# Side-chain replacements in a minibinder for leucyl/phenylalanyl-tRNA–protein transferase

The target was leucyl/phenylalanyl-tRNA–protein transferase from *Neisseria meningitidis* serogroup B.

Target sequence: MRIPLLAPDNYAFPDPAYALARCDGLVGVSGDLDAGRLLEAYRNGVFPWFSRDGWFFWYAVGPRAVVFPDRLHIPRSLAKTLRNGSYRVAVNGCFAEVVAHCAAAARPNQDGTWIAPEFQTAYLKLHEMGYAHSFECHYPDESGETRLAGGFYGVQIGRVFYGESMFALQPDASKIAFACAVPFLADLGVELIDCQQDTEHMRRFGSELLPFADFAERLRMLNAVPLKEEIGRREVACKGL

Starting binder: MEKRIFRFRLTLINEKGEELLIESLEIDVDLDMPEVTAADAATIAVNLFAQKSQNYFKRKGELEKLKNVKIRAERLN

Co-folded model of the target and the binder:
Amino acid sequence: MRIPLLAPDNYAFPDPAYALARCDGLVGVSGDLDAGRLLEAYRNGVFPWFSRDGWFFWYAVGPRAVVFPDRLHIPRSLAKTLRNGSYRVAVNGCFAEVVAHCAAAARPNQDGTWIAPEFQTAYLKLHEMGYAHSFECHYPDESGETRLAGGFYGVQIGRVFYGESMFALQPDASKIAFACAVPFLADLGVELIDCQQDTEHMRRFGSELLPFADFAERLRMLNAVPLKEEIGRREVACKGL
Amino acid sequence: MEKRIFRFRLTLINEKGEELLIESLEIDVDLDMPEVTAADAATIAVNLFAQKSQNYFKRKGELEKLKNVKIRAERLN
Repeated sequence: MRIPLLAPDNYAFPDPAYALARCDGLVGVSGDLDAGRLLEAYRNGVFPWFSRDGWFFWYAVGPRAVVFPDRLHIPRSLAKTLRNGSYRVAVNGCFAEVVAHCAAAARPNQDGTWIAPEFQTAYLKLHEMGYAHSFECHYPDESGETRLAGGFYGVQIGRVFYGESMFALQPDASKIAFACAVPFLADLGVELIDCQQDTEHMRRFGSELLPFADFAERLRMLNAVPLKEEIGRREVACKGL
Repeated sequence: MEKRIFRFRLTLINEKGEELLIESLEIDVDLDMPEVTAADAATIAVNLFAQKSQNYFKRKGELEKLKNVKIRAERLN
């Protein structure tokens, strides 16, 4: 297989078609994880899978797992929790803390993977630029003070939201954050939520598989269309399910 | 457009000296990147092969075969 090494001042990616056909989805390798590289990757349906020794390995996945907001499924037990539970969801309330919690989730059999400090720096920069956003679920403690219980973050470009990573310190908290986030994003005009890989967790929310070519075509169209307004920092209404 | 190509043969070797996996990788480096050395390319190839080897045996349910393994990288050009 032939792997391109990407130049540090040129954020362009090769067409992922070769990588998917010939390289198990490996599109290229870079010595950088700059915010500009990440944005270009997302526009092309590419993401950084792992790093080691200062090198970053960029992948495409086909078929691609997505959630269409108008086909979001909420399991009955979660719907009951959303109606009756005590929680608050916010967007961009504590982005750095959400990224840190997601990065701290280590898998026992994958040393030197995705936890590189450069990932946190890059997503913090995307957040400052207005591209990266976090959704936080808070539960009340015994004193009535709200505590971060879970959440997730991702990147928004045009009418696409790319889910990046999630964490839960308490039961259901990441699921609550996601279930509230999708209708909120849809109201702003998001038409596609990228879940990258097919998982049982995302299938329960009604995720679907798209061939990579169909996914890439949708990105090209939707990335060019702005949201109705900026996502901002605010509480997210979770009623009406 | 103009490229330096580093070619490697990567071999996964267990503690008994048996060759578990062999793969050829090519790292394409732009001529505008003269700071990238053969050692850098070898590091990339080894790290990629290490990750692929772990994924391969994980899919087969045979992660125990990776205990005490070594990677040999041979430059072909």

All structures and binding outcomes here are predictions, with no affinity measurements behind them.

## D28E

The binder's Asp28, on its second strand, formed a salt bridge with target Arg2 and backbone hydrogen bonds with target Ile3 and Leu5. For binding, D28E was predicted to be beneficial, and this became the working design.

Glu28 kept the same partners, so the contacts did not explain the gain. Glutamate generally suits a strand better than aspartate, which may have helped.

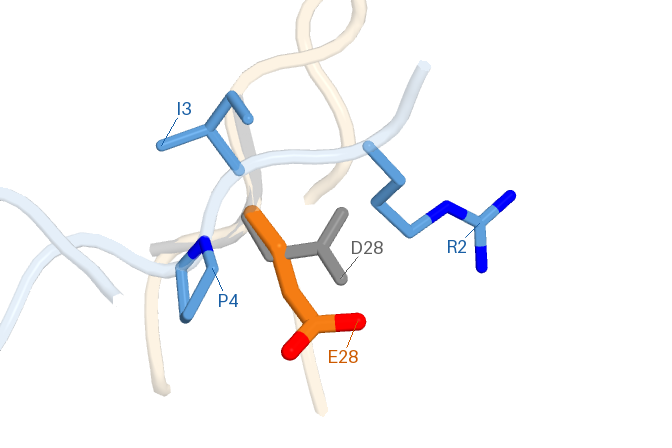
D28E beside target Arg2, Ile3 and Pro4, with the old side chain in gray, the new one in orange and target residues in blue. The close-ups each come from a single predicted structure, whose polar contacts are dashed; the discussion ignores those that don't recur across predictions.

## D40Y/N47L

On the binder's helix, Asp40 lay against target Trp55, while Asn47 touched target Arg52 and hydrogen-bonded to target Asp53. With D40Y/N47L, the binder was expected to bind far less tightly, and neither replacement was kept.

The binder could no longer be placed reliably on the target. Leucine's side chain cannot hydrogen-bond, and tyrosine may have crowded Trp55, but either change could have been responsible.

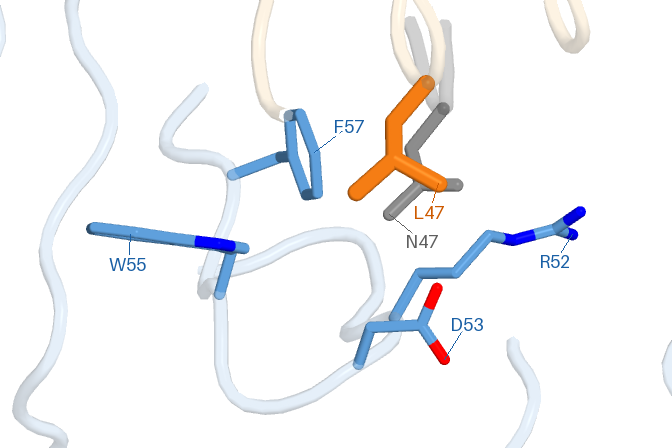
N47L with target Arg52, Asp53, Trp55 and Phe57.

## S24F/I44E

Ser24, on the binder's second strand, only grazed target Met1, whereas Ile44 on the helix nestled among target Leu5, Val29, Trp55 and Phe57. The S24F/I44E design was computed to bind much more weakly than the working design and was dropped.

No dependable binding arrangement emerged. Putting a charge into a hydrophobic patch was a likely cause, although Phe24 was not tested separately.

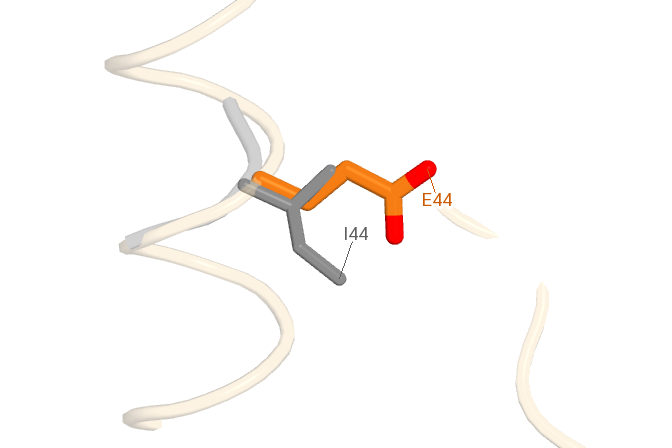
I44E, with the old binder laid onto the new pose and no target residue near enough to draw.

## T43V/N47H

The binder's Thr43 and Asn47, a helical turn apart, both met target Asp53, with Asn47 also touching target Arg52. As far as predicted binding went, T43V/N47H was strongly detrimental, so the working design stood.

Val43 only brushed target Asp53 and Trp55, while His47 preserved asparagine's contacts. Target Phe57 lost contact with binder Ile44 and gained it with binder Leu48. The helix may have sat less well, but these shifts did not clearly account for so large a loss.

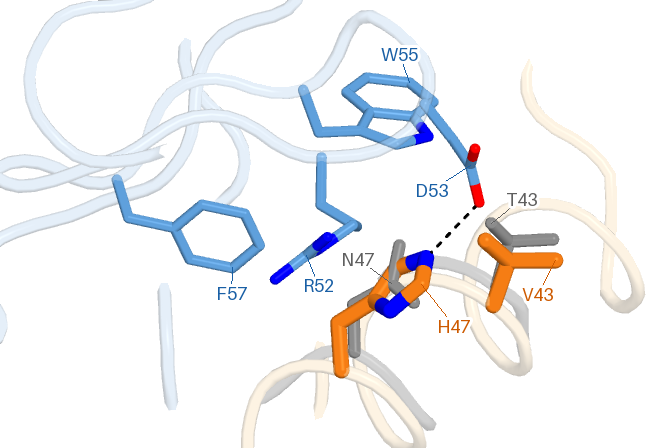
T43V/N47H with target Arg52, Asp53, Trp55 and Phe57.

## E26D

Glu26, on the binder's second strand, paired its backbone with target Met1 and Ile3 and formed a salt bridge with target Arg2. With E26D, binding was expected to be slightly less tight, and glutamate stayed.

Asp26 retained all those interactions. The small cost might have reflected aspartate's poorer fit to a strand, as at position 28.

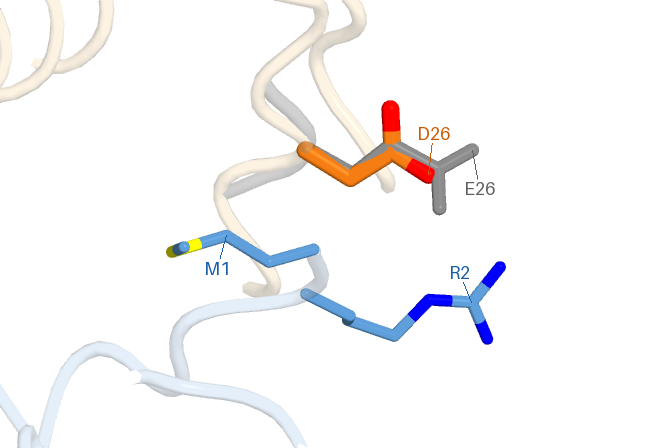
E26D beside target Met1 and Arg2.

## I5E

Ile5, on the binder's first strand, rested against target Arg2. The I5E design was predicted to bind more weakly than the working design and was set aside.

Glu5 found no lasting partner, and the binder's Glu28 lost its salt bridge to Arg2. An acid near an arginine can look attractive, but isoleucine may have offered more by supporting the strand and the arginine's nonpolar stem.

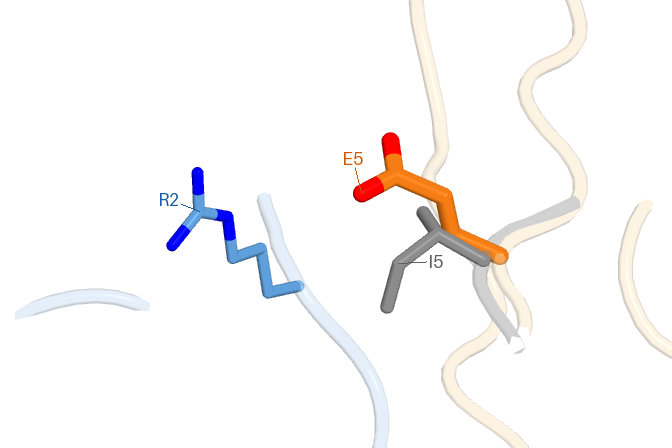
I5E beside target Arg2.

## Q54K

Gln54, on the binder's helix, made only glancing contact with target Asp111. For modelled binding, Q54K was neutral, and it was not carried forward.

Lys54 made no persistent target contact despite the nearby opposite charge. The position was probably too peripheral to matter much.

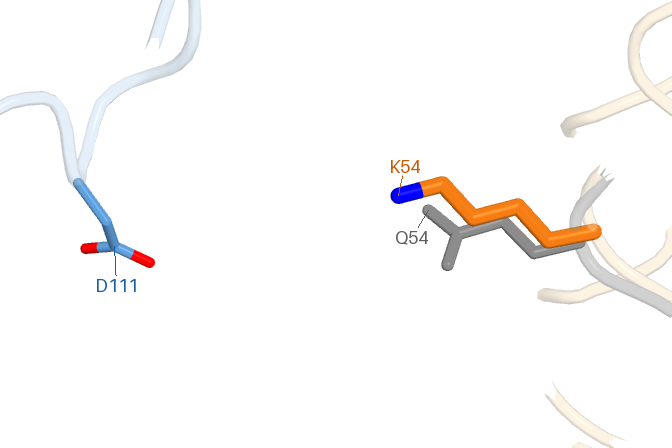
Q54K near target Asp111.

## S24I/L48T

The binder's Ser24 skimmed target Met1, and its helix residue Leu48 leaned on target Ile3 and Leu26. With S24I/L48T, the binder was expected to bind more tightly, and both replacements joined the working design.

Ile24 made a backbone hydrogen bond with Met1, while the smaller Thr48 kept only the Leu26 contact. Target Phe57 now met binder Asn47 instead of Ile44. Isoleucine favors strands and may have steadied the backbone pairing, though the gain could not be assigned to either replacement alone.

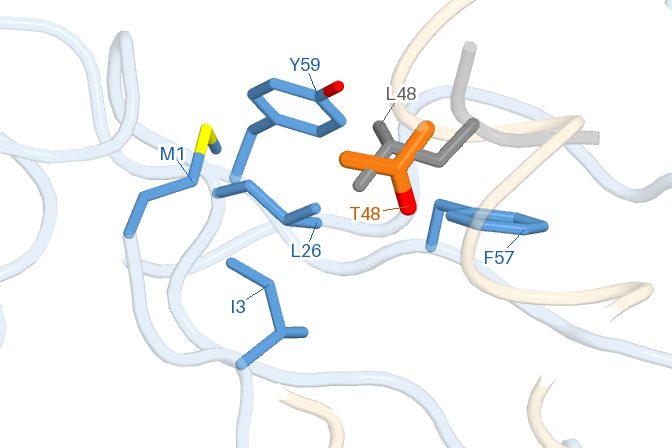
L48T among target Met1, Ile3, Leu26, Phe57 and Tyr59.

## T43I/K52V

On the binder's helix, Thr43 touched target Asp53, and Lys52 lay against target Met1 while forming a salt bridge with target Asp24. The T43I/K52V design was computed to bind slightly more strongly and became the working design.

Ile43 still met Asp53, and Val52 still met Met1 but gave up the salt bridge. Exposed charge pairs often contribute little, so better nonpolar packing at either position may have outweighed that loss.

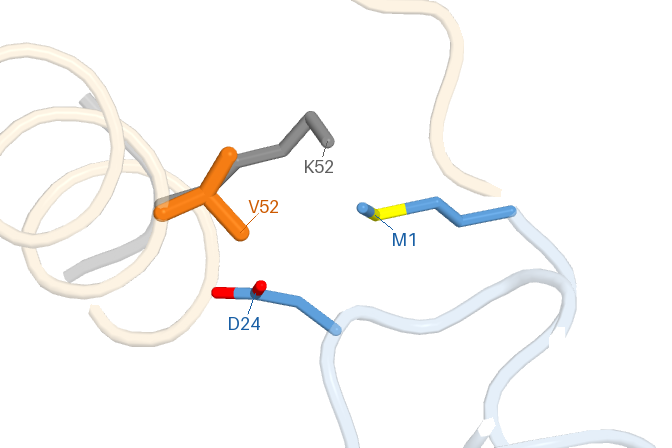
K52V with target Met1 and Asp24.

## I24W/N47W

The binder's Ile24 was backbone-bonded to target Met1, and its Asn47 touched target Arg52 and Phe57 and hydrogen-bonded to target Asp53. In terms of predicted binding, I24W/N47W was neutral, leaving the working design unchanged.

Both tryptophans reproduced the earlier contacts. A backbone bond needs no particular side chain, and tryptophan can donate a hydrogen bond as asparagine does, which may explain why the extra bulk was tolerated.

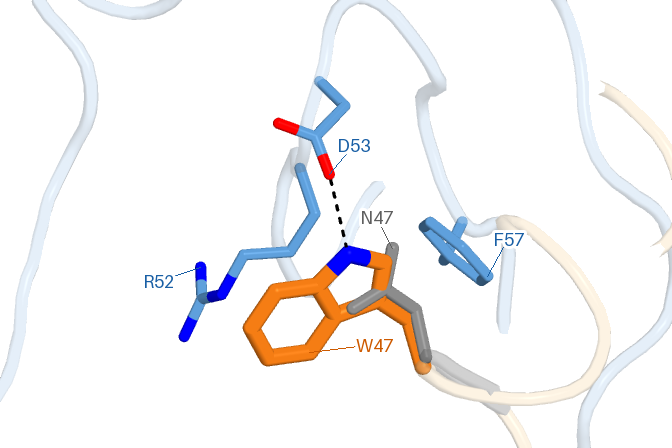
N47W with target Arg52, Asp53 and Phe57.

## I44S/N47H

The binder's Ile44 sat against target Leu5, Val29 and Trp55, a helical turn from where its Asn47 met target Arg52, Asp53 and Phe57. With I44S/N47H, binding was expected to be far less tight, and the pair was discarded.

His47 held on to asparagine's partners, but Ser44 scarcely reached Leu5 and Val29, and binder Met33 lost target Leu5 and Leu6. Lost hydrophobic packing was a plausible cause. However, both designs containing His47 fared badly, so histidine may have shared the blame.

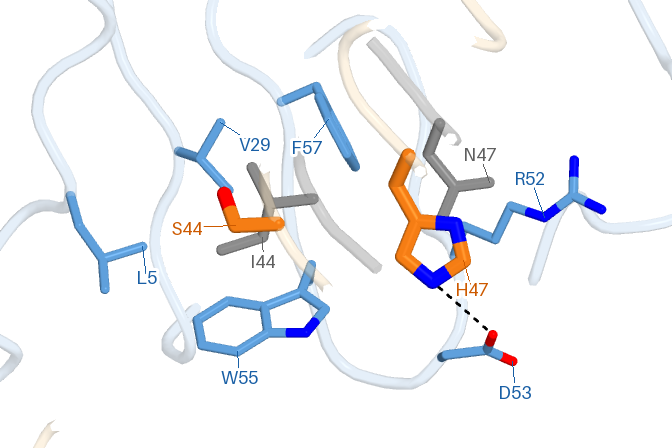
I44S/N47H with target Leu5, Val29, Arg52, Asp53, Trp55 and Phe57.

## I43Y

Ile43, on the binder's helix, contacted target Asp53. The I43Y design was predicted to bind about as strongly as the working design, which kept isoleucine.

Tyr43 spread across target Arg52, Asp53 and Trp55 and hydrogen-bonded to Asp53. Meanwhile, binder Asn47 switched its hydrogen bond from Asp53 to Arg52, and binder Ile44 lost target Leu5. The gains and losses may have cancelled.

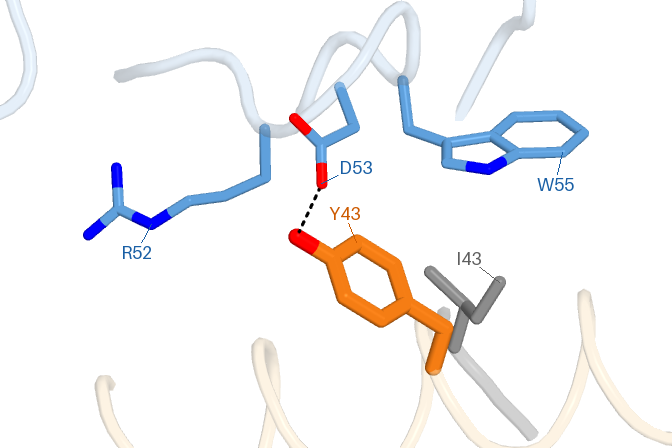
I43Y with target Arg52, Asp53 and Trp55.

## E26Y/R59K

Both original binder residues formed salt bridges, Glu26 from the strand to target Arg2 and Arg59 from the helix to target Asp24. As far as computed binding went, E26Y/R59K was neutral, and it was not adopted.

Tyr26 kept the backbone bonds to target Met1 and Ile3 and still lay against Arg2, while Lys59 had no stable target contact. Both salt bridges were gone, suggesting that neither was essential.

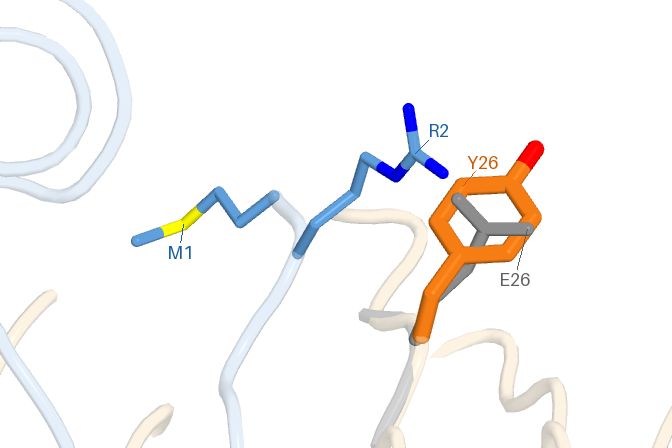
E26Y beside target Met1 and Arg2.

## E26Q

This replacement removed the charge from binder Glu26, a salt-bridge partner of target Arg2, while preserving its length. With E26Q, the binder was expected to bind about as tightly, and the working design stayed as it was.

Gln26 maintained the backbone pairing and still touched Arg2, but neither it nor binder Glu28 formed a salt bridge there. Strand pairing appeared to matter more than charge.

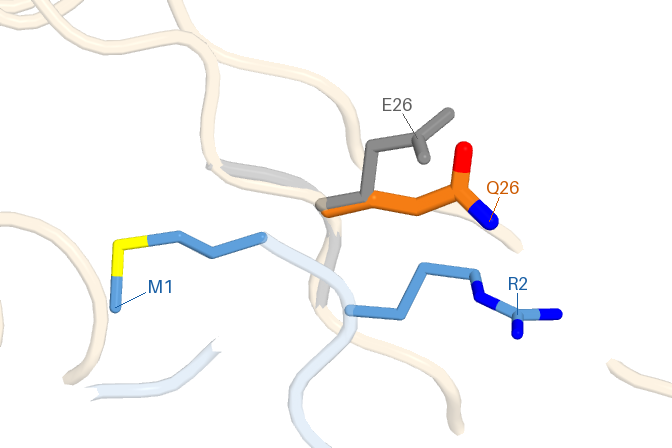
E26Q beside target Met1 and Arg2.

## The best design and what the predictions favor

The top-ranked design carried S24I/D28E/T43I/L48T/K52V. It had a confidently modelled interface and was predicted to bind far better than the starting binder.

Final binder: MEKRIFRFRLTLINEKGEELLIEILEIEVDLDMPEVTAADAAIIAVNTFAQVSQNYFKRKGELEKLKNVKIRAERLN

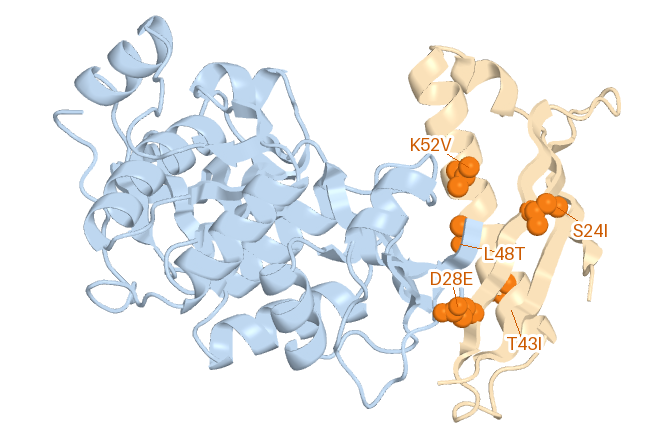
The final complex, with the target in pale blue, the binder in pale orange and the side chains that differ from the start as orange spheres.

The predictions favored a binder strand, spanning positions 24 to 28, that paired its backbone with target Met1, Ile3 and Leu5. Side chains suited to a strand seemed to serve best. Glutamate beat aspartate at 28 and, slightly, at 26, where the charge was dispensable. On the neighboring strand, binder position 5 preferred isoleucine to glutamate.

The favored designs also covered the hydrophobic surface around target Leu5, Val29 and Trp55 with binder Ile44, joined at Leu5 by binder Val29, Met33 and Val36. Binder position 47 accommodated asparagine or tryptophan beside target Asp53, and position 43 took isoleucine or tyrosine. The binder's Ile24 with Thr48, and more modestly Ile43 with Val52, were supported only as pairs.

The predictions argued against a charged or small polar residue at binder position 44, and against D40Y/N47L and the His47 combinations, although each of those large losses came from a double replacement. Adding a charge near an opposite one brought no predicted benefit. This target appeared to reward backbone pairing and well-fitted nonpolar side chains more than salt bridges.